The target was the DUF2384 domain-containing protein from Shewanella sp. SG41-4.

Target sequence (residues given without a prefix): MTTKDEFDALLINHDDVKKEVLALFNGRCDVALEWLKETRPQLMGVSPSSIIDTDKQRVLDLIFQIKTGDIS

Starting antibody Fv (heavy chain H: and light chain L:, each numbered sequentially): VH: QVQLQQPGAELVKPGTSMKLSCKASGYTFTDFYIHWVKQRPGQGLEWIGMIRVSKGSAKYNENFKSKATLTVDKSSSTAYMQFSSLTSEDSAVYYCVRQGDAEPGQVASLKYWGQGTTLTVSS VL: DIVLTQSPASLAVSLGQRATISCRASESVYLDLLNILHWYQQKPGQPPKLLIFRADLLESGIPVRFSGSGSRTDFTLTINPVEADDVATYYCHQNSKLPSTFGSGTKLEIK

The predicted pose of the binder on its target:
Amino acid sequence: MTTKDEFDALLINHDDVKKEVLALFNGRCDVALEWLKETRPQLMGVSPSSIIDTDKQRVLDLIFQIKTGDIS
Amino acid sequence: QVQLQQPGAELVKPGTSMKLSCKASGYTFTDFYIHWVKQRPGQGLEWIGMIRVSKGSAKYNENFKSKATLTVDKSSSTAYMQFSSLTSEDSAVYYCVRQGDAEPGQVASLKYWGQGTTLTVSS
Amino acid sequence: DIVLTQSPASLAVSLGQRATISCRASESVYLDLLNILHWYQQKPGQPPKLLIFRADLLESGIPVRFSGSGSRTDFTLTINPVEADDVATYYCHQNSKLPSTFGSGTKLEIK
Repeated sequence: MTTKDEFDALLINHDDVKKEVLALFNGRCDVALEWLKETRPQLMGVSPSSIIDTDKQRVLDLIFQIKTGDIS
Repeated sequence: QVQLQQPGAELVKPGTSMKLSCKASGYTFTDFYIHWVKQRPGQGLEWIGMIRVSKGSAKYNENFKSKATLTVDKSSSTAYMQFSSLTSEDSAVYYCVRQGDAEPGQVASLKYWGQGTTLTVSS
Repeated sequence: DIVLTQSPASLAVSLGQRATISCRASESVYLDLLNILHWYQQKPGQPPKLLIFRADLLESGIPVRFSGSGSRTDFTLTINPVEADDVATYYCHQNSKLPSTFGSGTKLEIK
């Protein structure tokens, strides 16, 4: 499975997240996939991919905080 | 064309309060944060704070919390910074700045700068 | 607060030569796979102008003779070749942690 295939499969029902994370990483799906799969302290130690089906809004909120610099 | 319009100069006396304006045009005002930056003559840049225009909520550099209040007027697409009590230490150029674009991801950069207001506080 | 230390404070470079400006952060500015460090040029009487965002990405309309490199705590702005129009003060800037902070600046002059 290619990196692009894995990225597309992970986000098949999440076009909103797909758009936002690609914008954040300048269209680099390899970097976006890495970001989605790594655990984040801001998510209490889980990865964006692990909660995207159950709490998508937390993933979108984190992306917003990163792009705006509204991180405390 | 994104533009932030600021008055060029303001002359005020110590101990007064005043409000600096920053009128935005060329984009949807509520979609972006506005930052404020201070620069004393011949000196570096100092971040004052930022305001989330859509909510009117602000975050401040601790050094400016007692000095400055950031507000917005959505109906006029204008951001404001109000001083509480001016001293000679407040004489500087003050810039309003819009955050960088989301596409490409210019992540927390400061892209569109007003021309700055030169504030002179003189006895 | 993250302190950004620029060196040198000023430099004079002959036209056509390379200028190298360093920015060192007291803490890593690497957050969420991004180096949240930016470079600005400021000429007298003008606001700062964004040159480089995210350490190494060139802003639209900026000549390719400007480039950025580095990661985490150590960053470099390179101007090659230096032209007369490059006489200015250069600032690095981070927003990985609030408060947002700037380096103290580097004045570039032509020798």

All structures and outcomes here came from computation, and none from experiment.

With H:A102S, the predicted affinity for the target rose. H:Ala102, in CDR-H3, only grazed Ala23 and Lys67, and serine did the same. A small hydroxyl may suit this partly polar edge, but the contacts did not explain the gain. The mutant became the current lead.

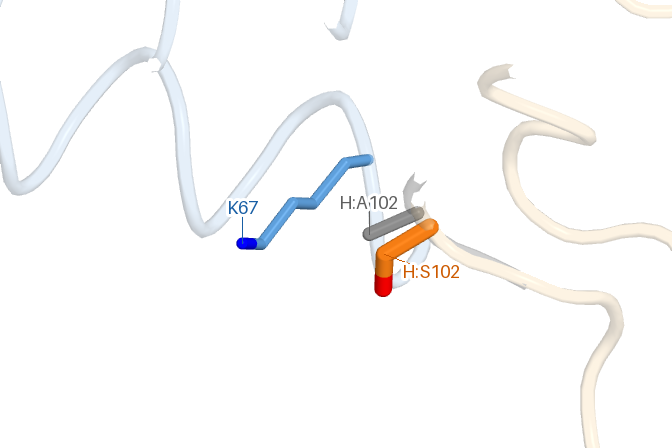
H:A102S beside Lys67, with the old side chain in gray, the new one in orange and the target in blue. These views use one predicted model apiece and draw its polar contacts as dashes; the discussion ignores those that don't recur across predictions.

As far as predicted binding went, H:S102P with L:L98S was severely detrimental. H:Ser102 had lain lightly against Ala23 and Lys67, and L:Leu98 in CDR-L3 against Gly69 and Ile71. The mutant could not be placed reliably on the target. Proline may have distorted CDR-H3, or serine may have given Ile71 too little nonpolar cover.

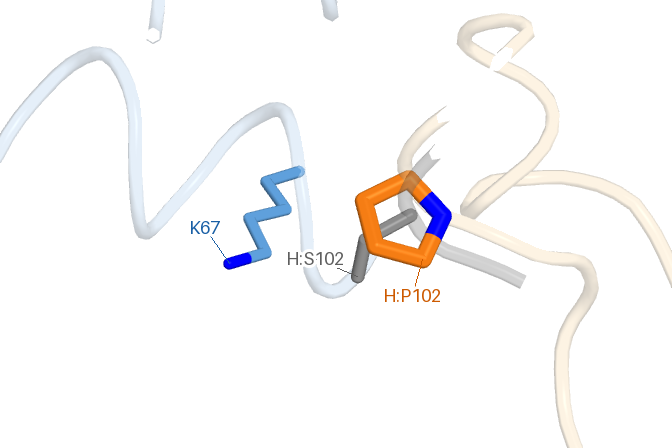
H:S102P next to Lys67.

Swapping in H:A108E and L:S96E left a much weaker predicted binder, with no dependable binding mode. H:Ala108 had made a backbone-to-backbone hydrogen bond with Lys67, and L:Ser96 had brushed Ile71. Glutamate might seem a good match for a lysine, but a main-chain bond needs close approach, which a long, charged side chain could obstruct at either site.

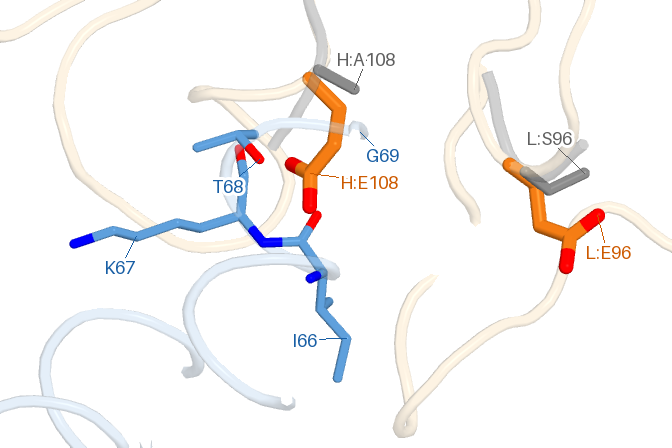
H:A108E and L:S96E overlaid on the earlier pose, with Ile66, Lys67, Thr68 and Gly69.

The mutant carrying H:R52G and L:L34G was a far weaker predicted hit than the current lead. H:Arg52 in CDR-H2 had rested on Phe64, and L:Leu34 in CDR-L1 on Leu24 and Phe25. Glycine removed both side chains, and no convincing complex emerged. The likely cost was exposed hydrophobic surface on the target's helices, perhaps along with looser binder loops.

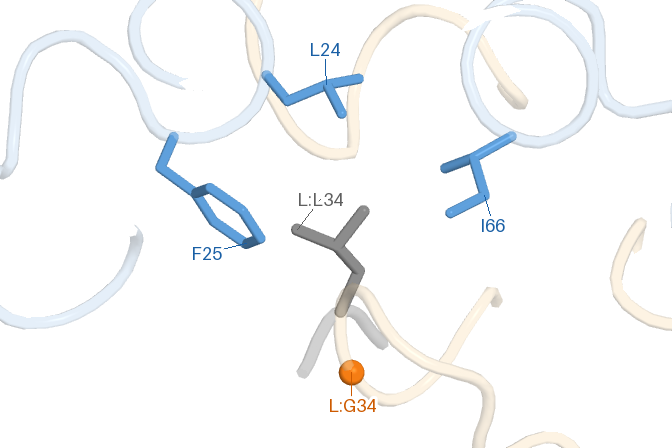
L:L34G with Leu24, Phe25 and Ile66.

The consequence of H:V107Q and L:L33Q for modelled complex formation was a large loss. H:Val107 had packed against Ile66, while L:Leu33 had nestled among Phe25, Val31, Glu34 and Trp35. The mutant's position on the target was uncertain. Both sites are largely nonpolar, so a glutamine amide would probably give up water there without finding good partners.

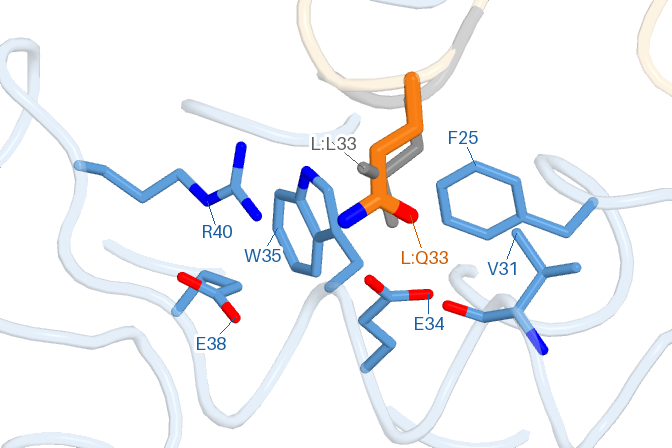
L:L33Q among Phe25, Val31, Glu34 and Trp35.

With H:R52Y and L:L33G, predicted affinity fell sharply, and no trustworthy pose remained. Tyrosine could in principle have replaced arginine against the Phe64 ring, but glycine had nothing to put in the leucine's place beside Phe25 and Trp35. Emptying that site was a plausible cause, although the tyrosine may also have fitted poorly.

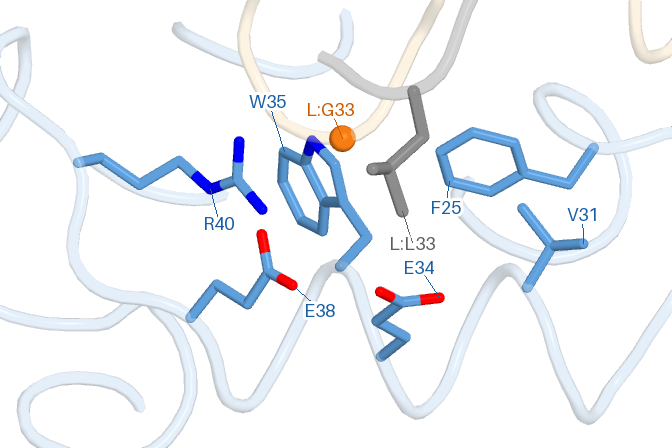
L:L33G with Phe25, Val31, Glu34 and Trp35.

For predicted binding, H:V107E with L:L57S was highly detrimental. The first mutation put a charge where valine had met Ile66, and the second shortened a CDR-L2 leucine that only skimmed Asn26. The mutant found no well-defined place on the target. A carboxylate against isoleucine seemed the likelier problem, though the two were not tested apart.

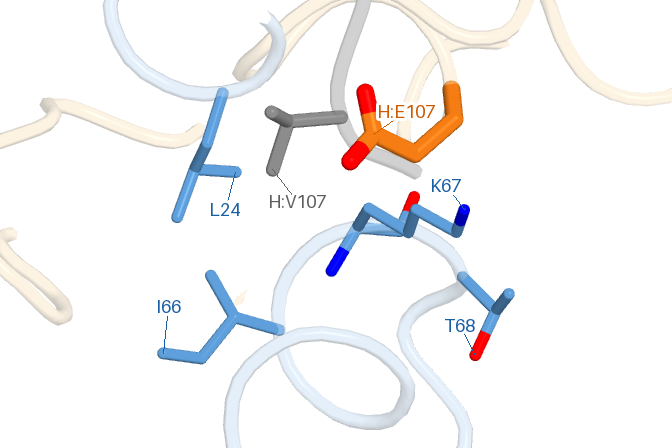
H:V107E superimposed on the earlier pose, near Leu24, Ile66, Lys67 and Thr68.

Introducing H:S102A and L:R54M gave a much weaker predicted binder that lacked a reliable pose. L:Arg54 in CDR-L2 had hydrogen-bonded to Asn26 and the Leu24 backbone, which the methionine side chain cannot do. Because H:S102A merely restored the starting alanine beside Ala23 and Lys67, the collapse pointed mainly to the loss of that donor.

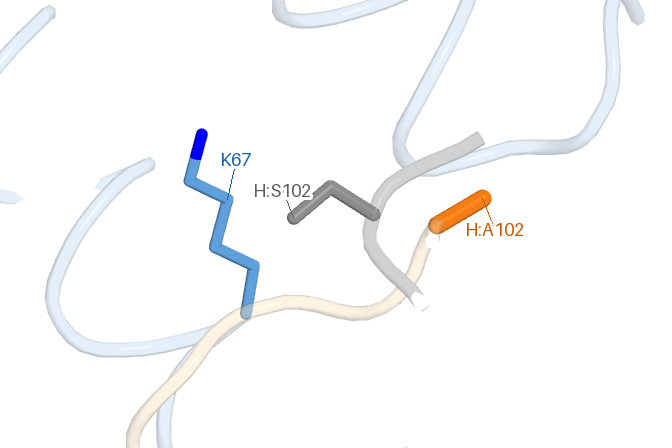
H:S102A mapped onto the earlier pose, beside Lys67.

The binder with H:S109D and L:S100A was a stronger predicted hit than the current lead. Neither position, in CDR-H3 and CDR-L3 respectively, touched the target consistently before or after. Elsewhere, H:Gln99 gained a hydrogen bond to the Lys67 backbone, while L:Leu33 lost its packing on Phe25. The pair may have acted indirectly by adjusting the loops, and both mutations were carried forward.

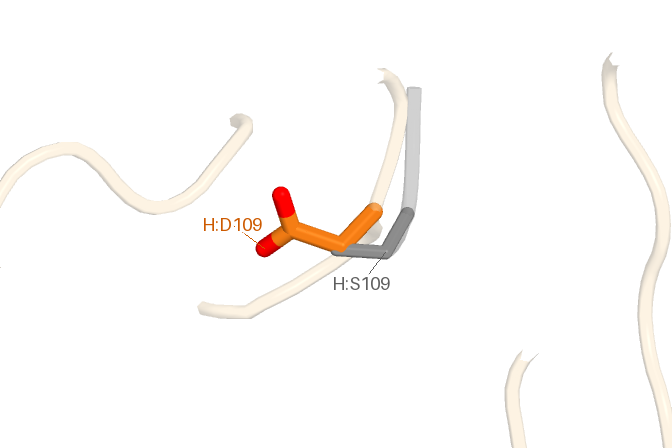
H:S109D, with no target residue near enough to be drawn.

For H:R52S with L:S96G, the computed result was a loss in binding. H:Ser52 no longer reached Phe64, L:Gly96 brushed Ile71 just as serine had, and H:Met50 picked up packing on Gly69. That new contact apparently did not make up for uncovering the aromatic ring, and the mutant was set aside.

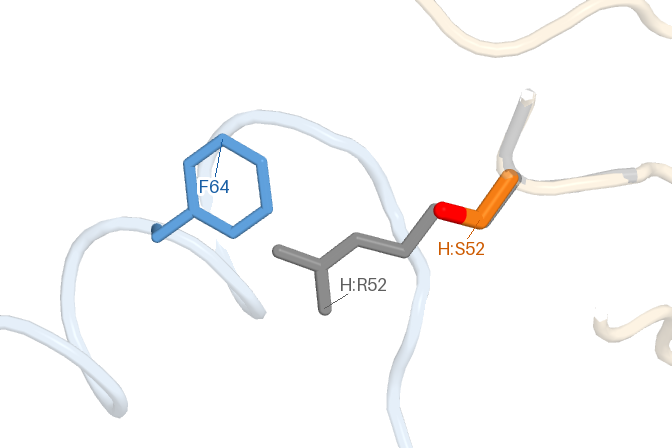
H:R52S opposite Phe64.

With H:R52L and L:D32F, predicted affinity dropped steeply. Leucine made only glancing contact with Phe64. L:Asp32 in CDR-L1 had formed a salt bridge with Arg40 and a hydrogen bond to Trp35, and had packed on Trp35 and Ile66. Phenylalanine lay against Gln42, Leu62 and Ile66 instead. H:Lys59 also lost a hydrogen bond to the Ile71 backbone, and L:Leu98 its packing on that residue. Added hydrophobic bulk seemed a poor trade for well-matched polar bonds.

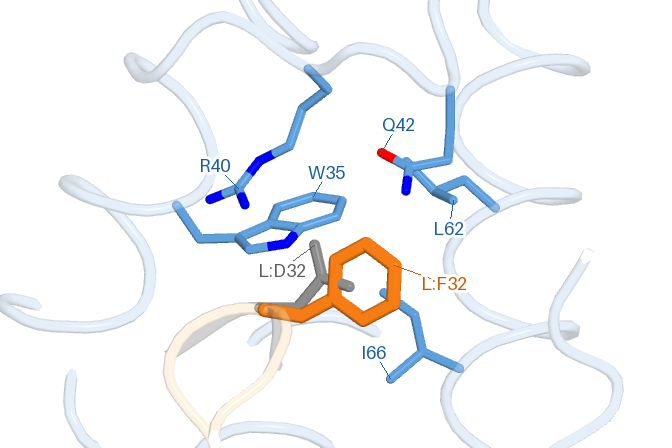
L:D32F amid Trp35, Arg40, Gln42, Leu62 and Ile66.

In terms of predicted binding, L:R54K with L:E59D was beneficial. In the current lead, L:Arg54 had bonded only to the Leu24 backbone, whereas lysine kept that bond and also reached Asn26. L:Leu33 regained Phe25, and position L:59 stayed clear of the target. Unlike methionine, lysine remained a charged donor and may have fitted better than arginine, though its share was not isolated. This mutant became the current lead.

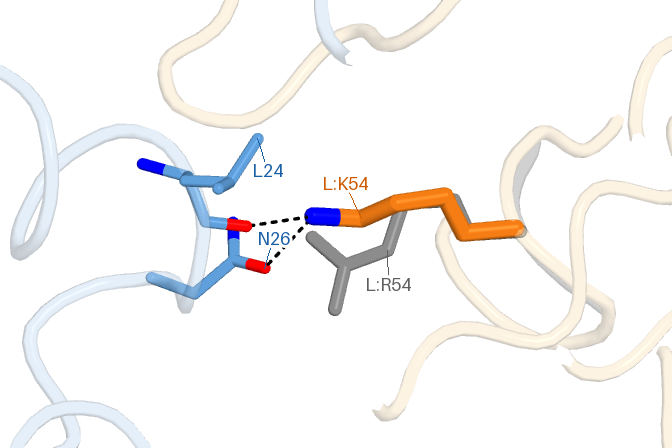
L:R54K with Leu24 and Asn26.

Substituting H:V107F and L:L57I produced a far weaker predicted binder, whose placement was unresolved. H:Val107 had by now packed on both Ile66 and Lys67, while L:Leu57 still only skirted Asn26. Phenylalanine kept the site nonpolar but may have been too big. Together with the glutamine and glutamate mutants, this suggested a snug space for a small hydrophobic residue, although each had carried a second mutation.

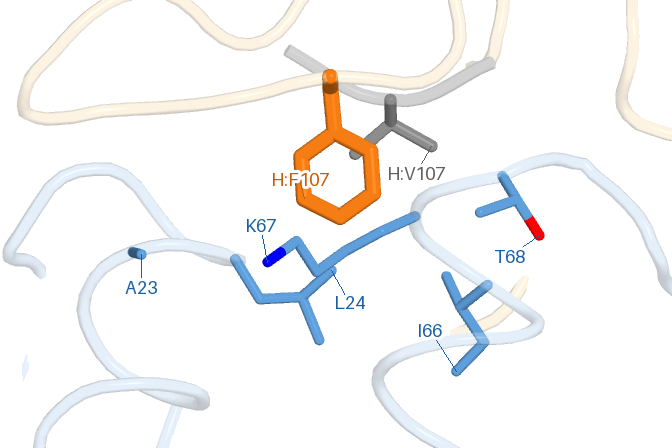
H:V107F with Ala23, Leu24, Ile66, Lys67 and Thr68.

The mutant with H:K59Y and H:G105Y was a much weaker predicted hit, and no credible complex was obtained. H:Lys59 in CDR-H2 had packed on Asp70, formed a salt bridge with it and bonded to the Ile71 backbone. H:Gly105 had made a main-chain hydrogen bond with Ala23. Tyrosine removed the complementary charge at the first site and may have crowded the second.

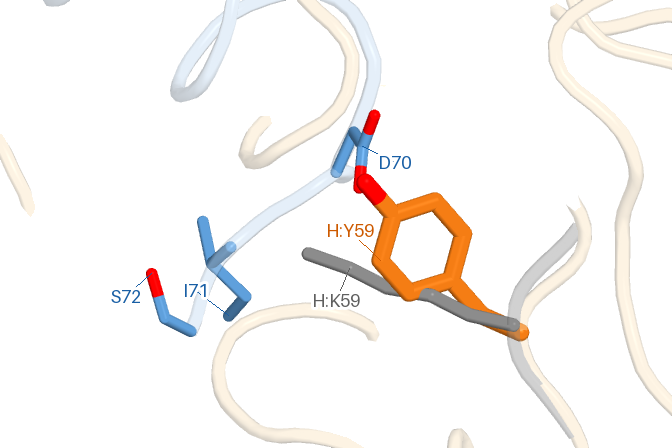
H:K59Y laid over the earlier pose, by Asp70, Ile71 and Ser72.

H:D31N made essentially no difference to modelled complex formation. Neither aspartate nor asparagine at this CDR-H1 position had lasting contact with the target, so the charge probably mattered little. The current lead was kept.

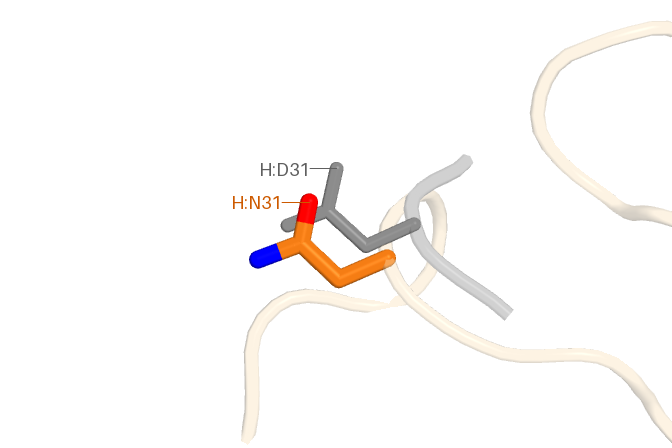
H:D31N, with no target residue in drawing range.

With L:V29L, predicted affinity stayed about where it was. This CDR-L1 position was off the interface with either side chain. H:Val107 lost its packing on Lys67 at no evident cost, and the mutation was not retained.

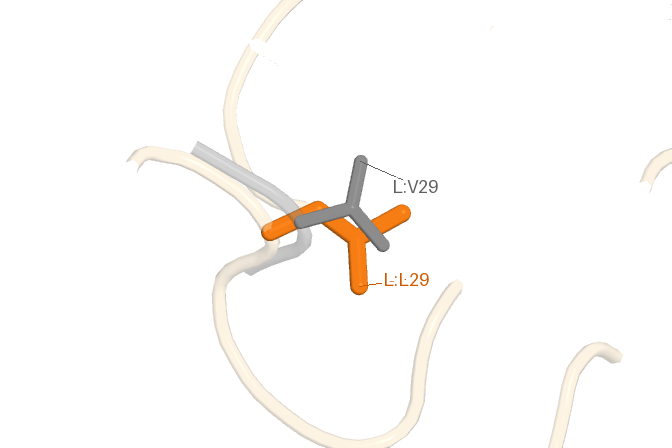
L:V29L, too far from the target for any of its residues to appear.

For predicted binding, H:D31N combined with H:P104R was beneficial. H:Asn31 again stayed off the target. H:Pro104 had grazed Ala23 and Asn26, and arginine grazed only Asn26. H:Ser102 now packed on Lys67, while H:Gly105 lost its bond to Ala23. Since H:D31N alone had been neutral, the gain probably came from H:P104R, perhaps because removing proline let CDR-H3 settle differently. Both were kept.

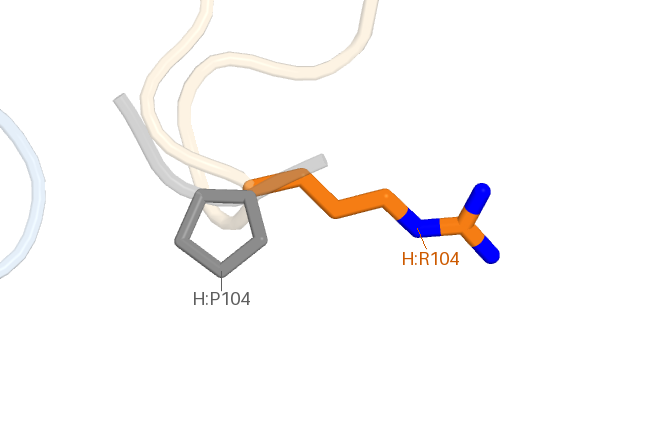
H:P104R, with no target residue close enough to show.

That mutant was the best design overall, with a confidently modelled interface and far better predicted binding than the start. It carried H:D31N, H:A102S, H:P104R, H:S109D, L:R54K, L:E59D and L:S100A.

Final design: VH: QVQLQQPGAELVKPGTSMKLSCKASGYTFTNFYIHWVKQRPGQGLEWIGMIRVSKGSAKYNENFKSKATLTVDKSSSTAYMQFSSLTSEDSAVYYCVRQGDSERGQVADLKYWGQGTTLTVSS VL: DIVLTQSPASLAVSLGQRATISCRASESVYLDLLNILHWYQQKPGQPPKLLIFKADLLDSGIPVRFSGSGSRTDFTLTINPVEADDVATYYCHQNSKLPATFGSGTKLEIK

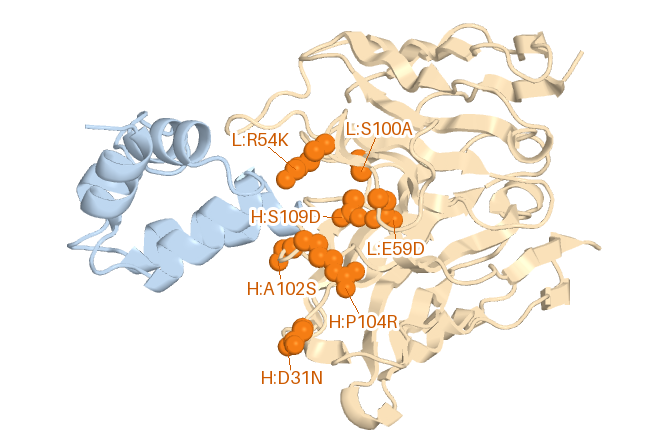
The final complex, with the target in pale blue, the binder in pale orange and the side chains changed from the start as orange spheres.

The predictions favored nonpolar cover for the target's helices: leucine at L:33 against Phe25, Val31 and Trp35, leucine at L:34 against Phe25, and a compact valine at H:107 against Ile66. Phe64 was best served by the long arginine at H:52, with H:Tyr33 alongside.

Around that packing, the models favored matched polar partners. These were an acid at L:32 for Arg40 and Trp35, lysine at H:59 and the H:Tyr33 hydroxyl for Asp70, and a charged donor at L:54 for Asn26 and the Leu24 backbone. The target's main chain was also held at Lys67 by H:Gln99 and the small H:Ala108, and at Gly69 by L:Asn95, while L:Leu98 covered Ile71.

The predictions argued against glycine or polar residues at the hydrophobic sites, bulk where backbones meet or at H:107, and uncharged replacements for the charged partners. Most of those warnings came from double mutants, so the blame on any one position remained an inference. The predicted gains came from conservative or peripheral mutations that left the central side chains in place.